Lecture notes on a minibinder for Cas4, followed one substitution at a time

The target is the CRISPR-associated protein Cas4 from Gammaproteobacteria, possibly a single domain of it.

Target sequence: MAITTTSSEALVTLLQRAEALGAHGLSFQHIALCPTRAWLHFHRLDCAHLNRHMQLGLLLHERSADSLIYGLYGLAPDRVDWHQREVSEIKKSRSHEAALVNQLLFYVAALTVATGQTWRGILRYTTSRRTKSFALDETAIQQLQQSLTALDGVVQLSSPPLRERKSVCRGCSYALLCWGESTDDEDD
Starting binder, the first working design: SKNFTPEEILEKIKELGEEILKQVKDFKLPKAQKTFLRMQANKMVKGINALGTFLALIPVLKAQIEEFGDSPKDILDKFEKFDDELNQ

In silico complex, binder last:
Amino acid sequence: MAITTTSSEALVTLLQRAEALGAHGLSFQHIALCPTRAWLHFHRLDCAHLNRHMQLGLLLHERSADSLIYGLYGLAPDRVDWHQREVSEIKKSRSHEAALVNQLLFYVAALTVATGQTWRGILRYTTSRRTKSFALDETAIQQLQQSLTALDGVVQLSSPPLRERKSVCRGCSYALLCWGESTDDEDD
Amino acid sequence: SKNFTPEEILEKIKELGEEILKQVKDFKLPKAQKTFLRMQANKMVKGINALGTFLALIPVLKAQIEEFGDSPKDILDKFEKFDDELNQ
């Protein structure tokens, strides 16, 4: 099904906002989990691996369908099916499904605009072999827009938002920074 | 790369981005898709890597251009040629 003109304009605007902000697909996952985590991850991405020289190194060494997604806001979906127009994430547990779906919807938005064709998101659970399908309907677009607004407000802060203890802190890779705690059970 | 310095690679990426910006207006593609391509090309002109995005899209773009009865676009072949050179 071809996307409508109104939906296309909303998706392009969303992608333009994401680009202007420097947001990545992981940013959409993190903002759904915790604003402190989103701030920390966002400001560490430039230090971690996506500077100009690292991008060139990855380009020179990587040649797969995944290279589109990597160059597309640093996205690394687990699978891209170009024939069926499906993008997939693979997950072991049901914990924090909504945050991964937020990231998956962003992938769908990017691929839909990039190809001019409708895409679907697939969440695949390894243990149960269950799959869930997600389409970019009006509610999904509003969710992505809201995520960008939230992310924009967070990353503009000169220091991390005041941390709050949450269930997601148990296994958070930033728990040492936030609480001085070890994260031996991290499930990233 | 074996045949390119990082600076030479970035300069070629900028040139490819500039070429896309000159031609994309004339592509017979949906407006939103052309805006996306322009966004990626602008990144390349600024020295931000979007080459992988264009390379992955080339088969889709060629099929769409052909389906709409448009002429082949030489810029798409230039991307593939540069990619081949990078892998030598």

All the structures and outcomes here are computed: the effect of each substitution is inferred from how a structure prediction model judges the interface, and nothing has been measured.

The first variant changes leucine 57 to arginine, in the binder's third helix. If this substitution is engineered into the binder, the target is predicted to find it a far looser partner, so the working design stays as it is. Leu57 packs against the target's Trp82 and Ala114. With arginine there, the model no longer settles on a reliable placement for the binder, so no new contacts can be read. A likely reason is that arginine brings a positive charge to a spot where leucine was resting on nonpolar surfaces.

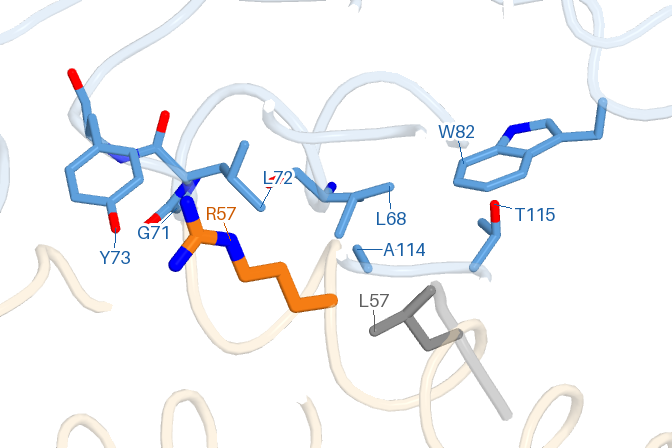
Leucine 57 to arginine, with the old side chain in gray, the new one in orange and target residues including Trp82 and Ala114 in blue, the variant being laid onto the earlier design's pose. Throughout, dashed lines are the polar contacts of just the one model drawn; the text counts only contacts that most of the models share.

Next, leucine 10 to phenylalanine, in the binder's first helix. Here the substitution is predicted to keep binding about steady, and it is not carried forward. Leu10 packs on the target's Arg52 and Leu56. Phenylalanine keeps both contacts and adds Gln55, which fits its larger size. Elsewhere, the side chain of the binder's Thr53 gains a hydrogen bond to the backbone of the target's Gly71. These contacts do not explain why the additions bring no predicted improvement.

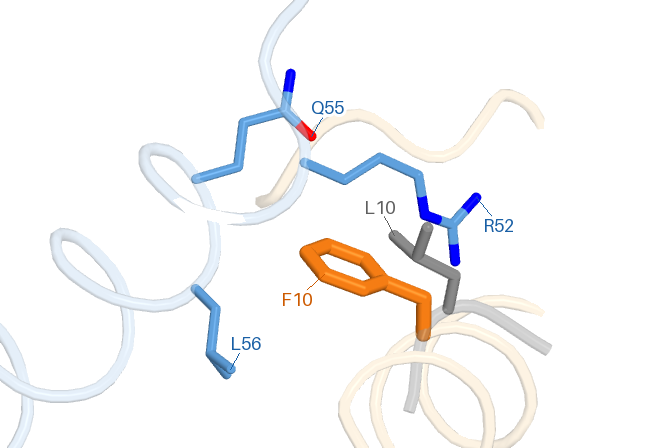
Leucine 10 to phenylalanine, beside the target's Arg52, Gln55 and Leu56.

Now methionine 39 to serine, in the second helix. Taken alone, this variant may well bind the target far less tightly than the working design, according to the prediction, and it is set aside. Met39 lies across the target's Leu15, Gln16 and Glu19. Once serine replaces it, the modelled position of the binder is no longer dependable. Serine is short and polar, so it probably cannot supply the nonpolar contact that methionine's long side chain makes.

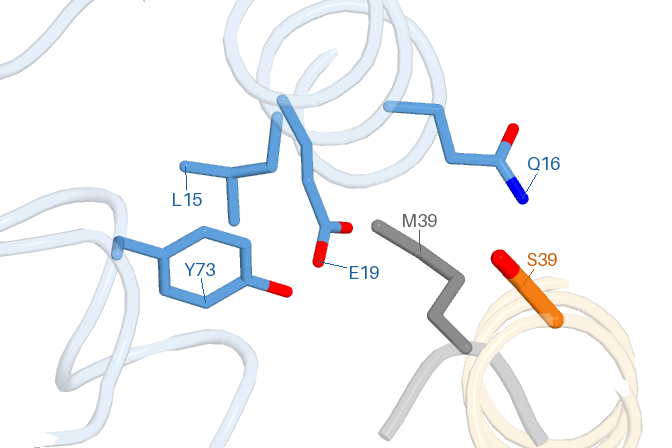
Methionine 39 to serine, near the target's Leu15, Gln16, Glu19 and Tyr73.

Still in the second helix, the next variant takes glutamine 33 to glutamate. The substitution is a large predicted loss for binding, and the working design is unchanged. The side chain of Gln33 hydrogen-bonds to the backbone of the target's Ala114 and also packs on Ala114 and Thr115. For the glutamate version the model offers no trustworthy arrangement of the two proteins. The two side chains are nearly the same size, so the likely culprit is the negative charge that replaces a neutral amide.

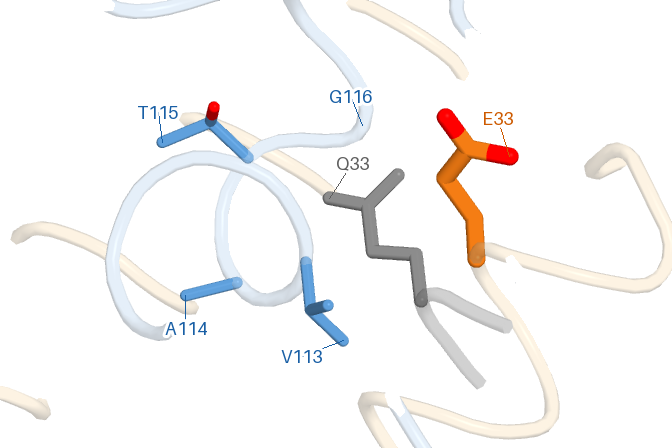
Glutamine 33 to glutamate, laid onto the earlier design's pose, with the target's Val113, Ala114, Thr115 and Gly116.

Position 39 comes up again, this time as methionine 39 to phenylalanine. Against the target, the variant is predicted to perform far worse than the working design, which keeps its methionine. The contacts at stake are the same three: the target's Leu15, Gln16 and Glu19. Phenylalanine is nonpolar, as methionine is, yet the predicted complex again loses its definition. Perhaps the rigid, bulky ring cannot settle where a slender, flexible chain can; serine, at the other extreme, is too short and too polar.

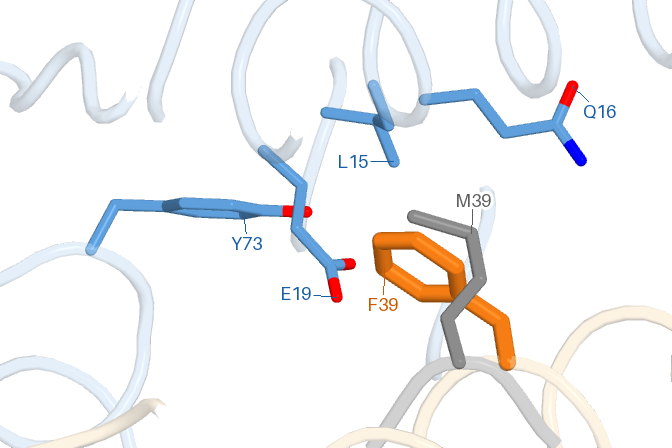
Methionine 39 to phenylalanine, laid onto the earlier design's pose, with the target's Leu15, Gln16, Glu19 and Tyr73.

One turn further along the same helix, lysine 43 becomes tyrosine. If this substitution is engineered into the binder, the target is expected to find it a much looser partner, and lysine is kept. Lys43 packs on the target's Glu19. With tyrosine, the model cannot place the binder with any assurance. Lysine's positive charge suits a glutamate neighbor, and tyrosine, being neutral, gives that up; this is a plausible reason for the loss, though not a proven one.

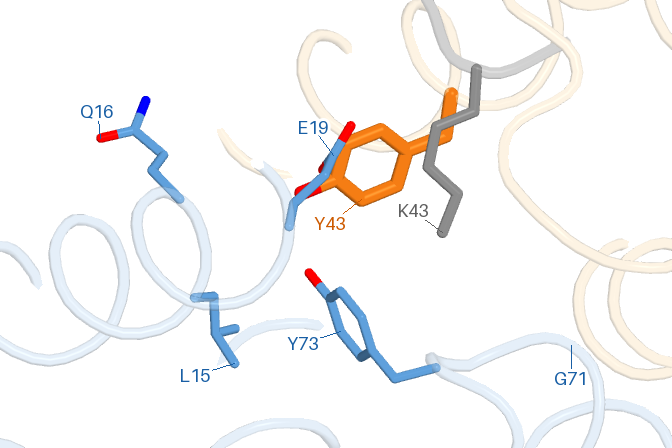
Lysine 43 to tyrosine, laid onto the earlier design's pose, with the target's Leu15, Gln16, Glu19, Gly71 and Tyr73.

Glutamine 33 is then changed to threonine. Here the substitution is predicted to lower binding by a wide margin, and glutamine remains in the working design. As before, what is at risk is the side chain's hydrogen bond to the backbone of the target's Ala114, along with the packing on Ala114 and Thr115. No reliable interface is predicted for the threonine variant. Threonine is polar and uncharged but shorter, so it probably cannot reach as glutamine does. Together with the glutamate result, this suggests that both the length and the neutral amide matter.

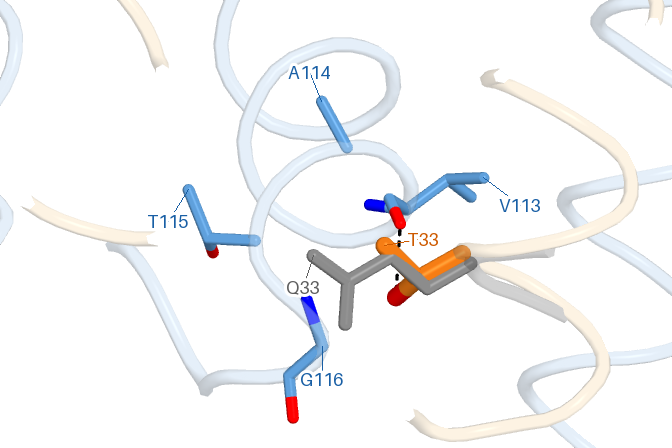
Glutamine 33 to threonine, near the target's Val113, Ala114, Thr115 and Gly116.

The next variant carries leucine 51 to valine, near the start of the third helix. Taken alone, it may well bind the target about as tightly as the working design, by the model's estimate, and it is not adopted. Leu51 packs on the target's Leu59, and the shorter valine loses that contact. Around it, the binder's Thr53 side chain gains hydrogen bonds to the backbones of the target's Gly71 and Leu72, and the binder's Leu55 comes to pack on Leu68, while the binder's Leu10 lets go of Arg52 and Leu56. The gains may offset the losses.

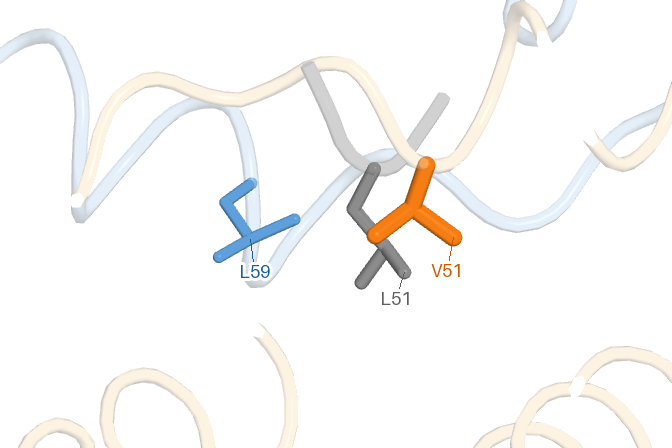
Leucine 51 to valine, near the target's Leu59.

In the loop just before that helix, asparagine 49 is changed to glutamine. The substitution is predicted to be close to neutral for binding, and asparagine stays. Asn49 packs on the target's Leu59, whereas the glutamine packs on Gln55 instead. The side chain is longer but just as polar, so one modest contact seems to be traded for another.

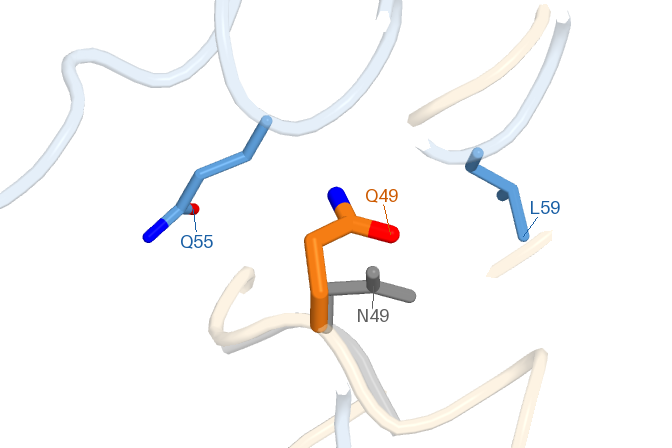
Asparagine 49 to glutamine, near the target's Gln55 and Leu59.

Back in the first helix, isoleucine 13 is replaced by glutamate. Against the target, the variant is predicted to perform roughly on par with the working design, and it is not carried forward. Ile13 has only a glancing contact with the target's Leu59, and glutamate has no lasting contact at all. Meanwhile the side chain of the binder's Asn49 gains a hydrogen bond to the backbone of Gln55. A charge is probably tolerated here because there is so little nonpolar contact to lose.

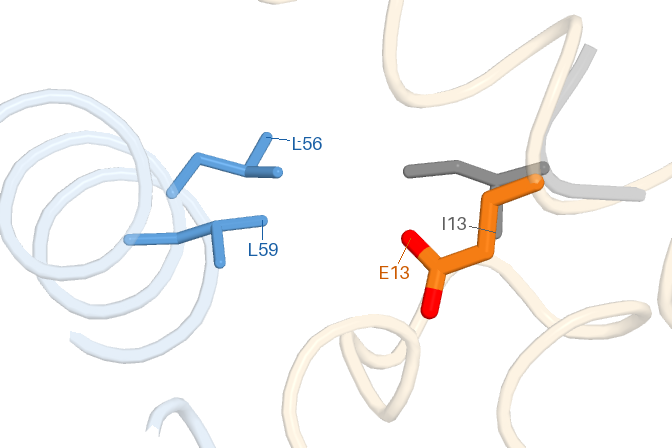
Isoleucine 13 to glutamate, near the target's Leu56 and Leu59.

Further along the first helix, glycine 17 becomes alanine. If this substitution is engineered into the binder, the target is predicted to find it a tighter partner, and alanine 17 enters the working design. Neither residue touches the target, yet the binder's predicted placement shifts. The side chain of Gln33 now hydrogen-bonds to the backbone of the target's Val113 rather than Ala114, Gln40 forms a hydrogen bond with Tyr73, and Pro59 packs on Trp82. In exchange, Leu10 leaves Leu56 and Ala32 leaves Ser8. Alanine favors a helix more than glycine does, so a steadier first helix may be behind the change.

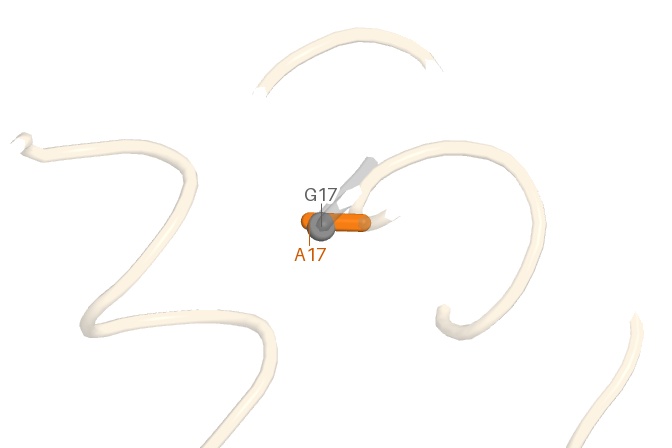
Glycine 17 to alanine, where no target residue is close enough to be drawn.

With alanine 17 in place, leucine 86 in the fourth helix is changed to isoleucine. Here the substitution is predicted to keep binding about steady, and leucine is retained. Both side chains only graze the target's Leu60. They are equally nonpolar and the same size, differing only in shape, which probably matters little at so light a contact.

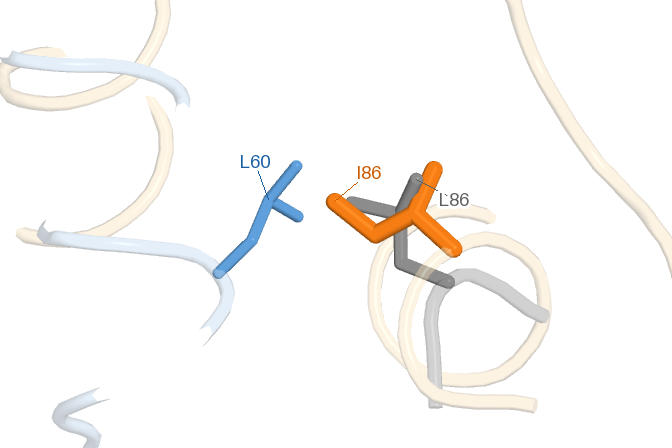
Leucine 86 to isoleucine, near the target's Leu60.

In the third helix, valine 60 becomes isoleucine. Taken alone, this variant may well bind the target more tightly than the working design, the model predicts, so isoleucine 60 joins alanine 17. Val60 packs on the target's Ala114, and so does the isoleucine. Nearby, the side chain of Asn49 gains a hydrogen bond to the backbone of the target's Gly71, while the one between Gln40 and Tyr73 is lost. Isoleucine is slightly larger and just as nonpolar, so it may fill the space against Ala114 a little better.

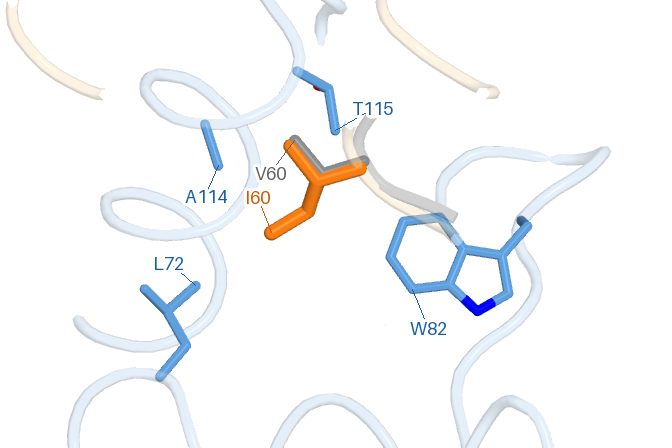
Valine 60 to isoleucine, near the target's Leu72, Trp82, Ala114 and Thr115.

Threonine 53, also in the third helix, is then changed to isoleucine. The substitution is predicted to be nearly neutral for binding, and threonine stays. Either side chain barely meets the target's Gly71. Elsewhere, the binder's Pro6 packs on Leu56 and Leu10 on Arg52, but Asn49 loses its hydrogen bond to the backbone of Gly71. New nonpolar contact may be balancing a lost polar one.

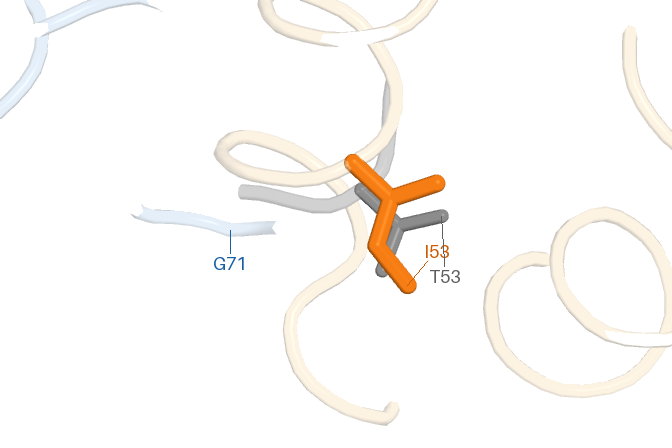
Threonine 53 to isoleucine, near the target's Gly71.

Aspartate 84, in the fourth helix, is changed to glutamate. Against the target, the variant is predicted to perform about on par with the working design, and aspartate is kept. Neither residue has a steady contact with the target. The charge is the same and the side chain only slightly longer, so little change would be expected.

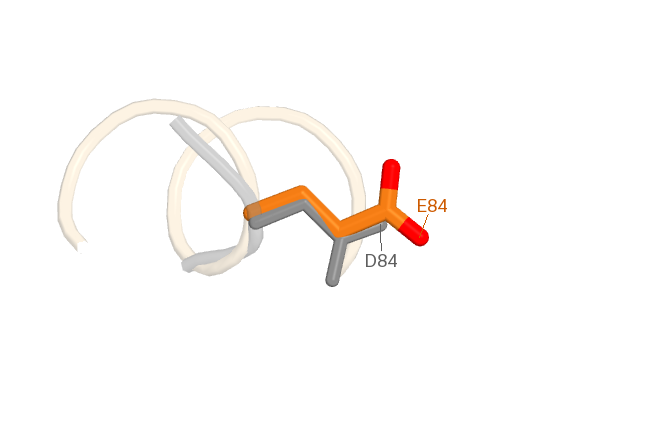
Aspartate 84 to glutamate, where no target residue is close enough to be drawn.

The best design is therefore the starting binder with glycine 17 to alanine and valine 60 to isoleucine. It is predicted to bind far better than the start, with a confidently modelled interface.

Best design: SKNFTPEEILEKIKELAEEILKQVKDFKLPKAQKTFLRMQANKMVKGINALGTFLALIPILKAQIEEFGDSPKDILDKFEKFDDELNQ

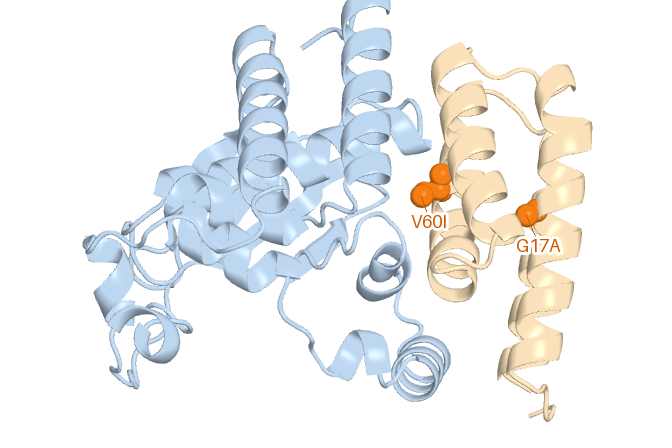
The whole complex of the best design, with the target in pale blue, the binder in pale orange and the side chains at positions 17 and 60, which differ from the start, as orange spheres.

What does this target want from a binder? The predictions favor a second helix that keeps three quite different side chains. Position 33 needs a neutral amide long enough to hydrogen-bond to the target backbone around Val113 and Ala114; a charged or shorter replacement is predicted to cost a great deal. Position 39 needs a long, flexible, nonpolar chain over Leu15 and Gln16, neither short and polar nor a bulky ring. Position 43 favors lysine beside Glu19, though only tyrosine has been tried in its place.

In the third helix, the predictions favor nonpolar side chains facing Trp82 and Ala114: leucine at 57, where arginine fares badly, and isoleucine at 60, where it improves on valine. Alanine at 17 shows that a residue can help without touching the target, perhaps by steadying its own helix. Positions 10, 13, 49, 51, 53, 84 and 86 each tolerate the one substitution tried, so they look like poor places to seek large gains, although other side chains there remain untested. In the best design, Asp83 also forms a salt bridge with the target's Arg63, and Glu67 forms one with Arg85; neither has been varied, but keeping both negative charges is a sensible default. Above all, the predictions advise against putting charge into the nonpolar contacts or disturbing the glutamine at 33.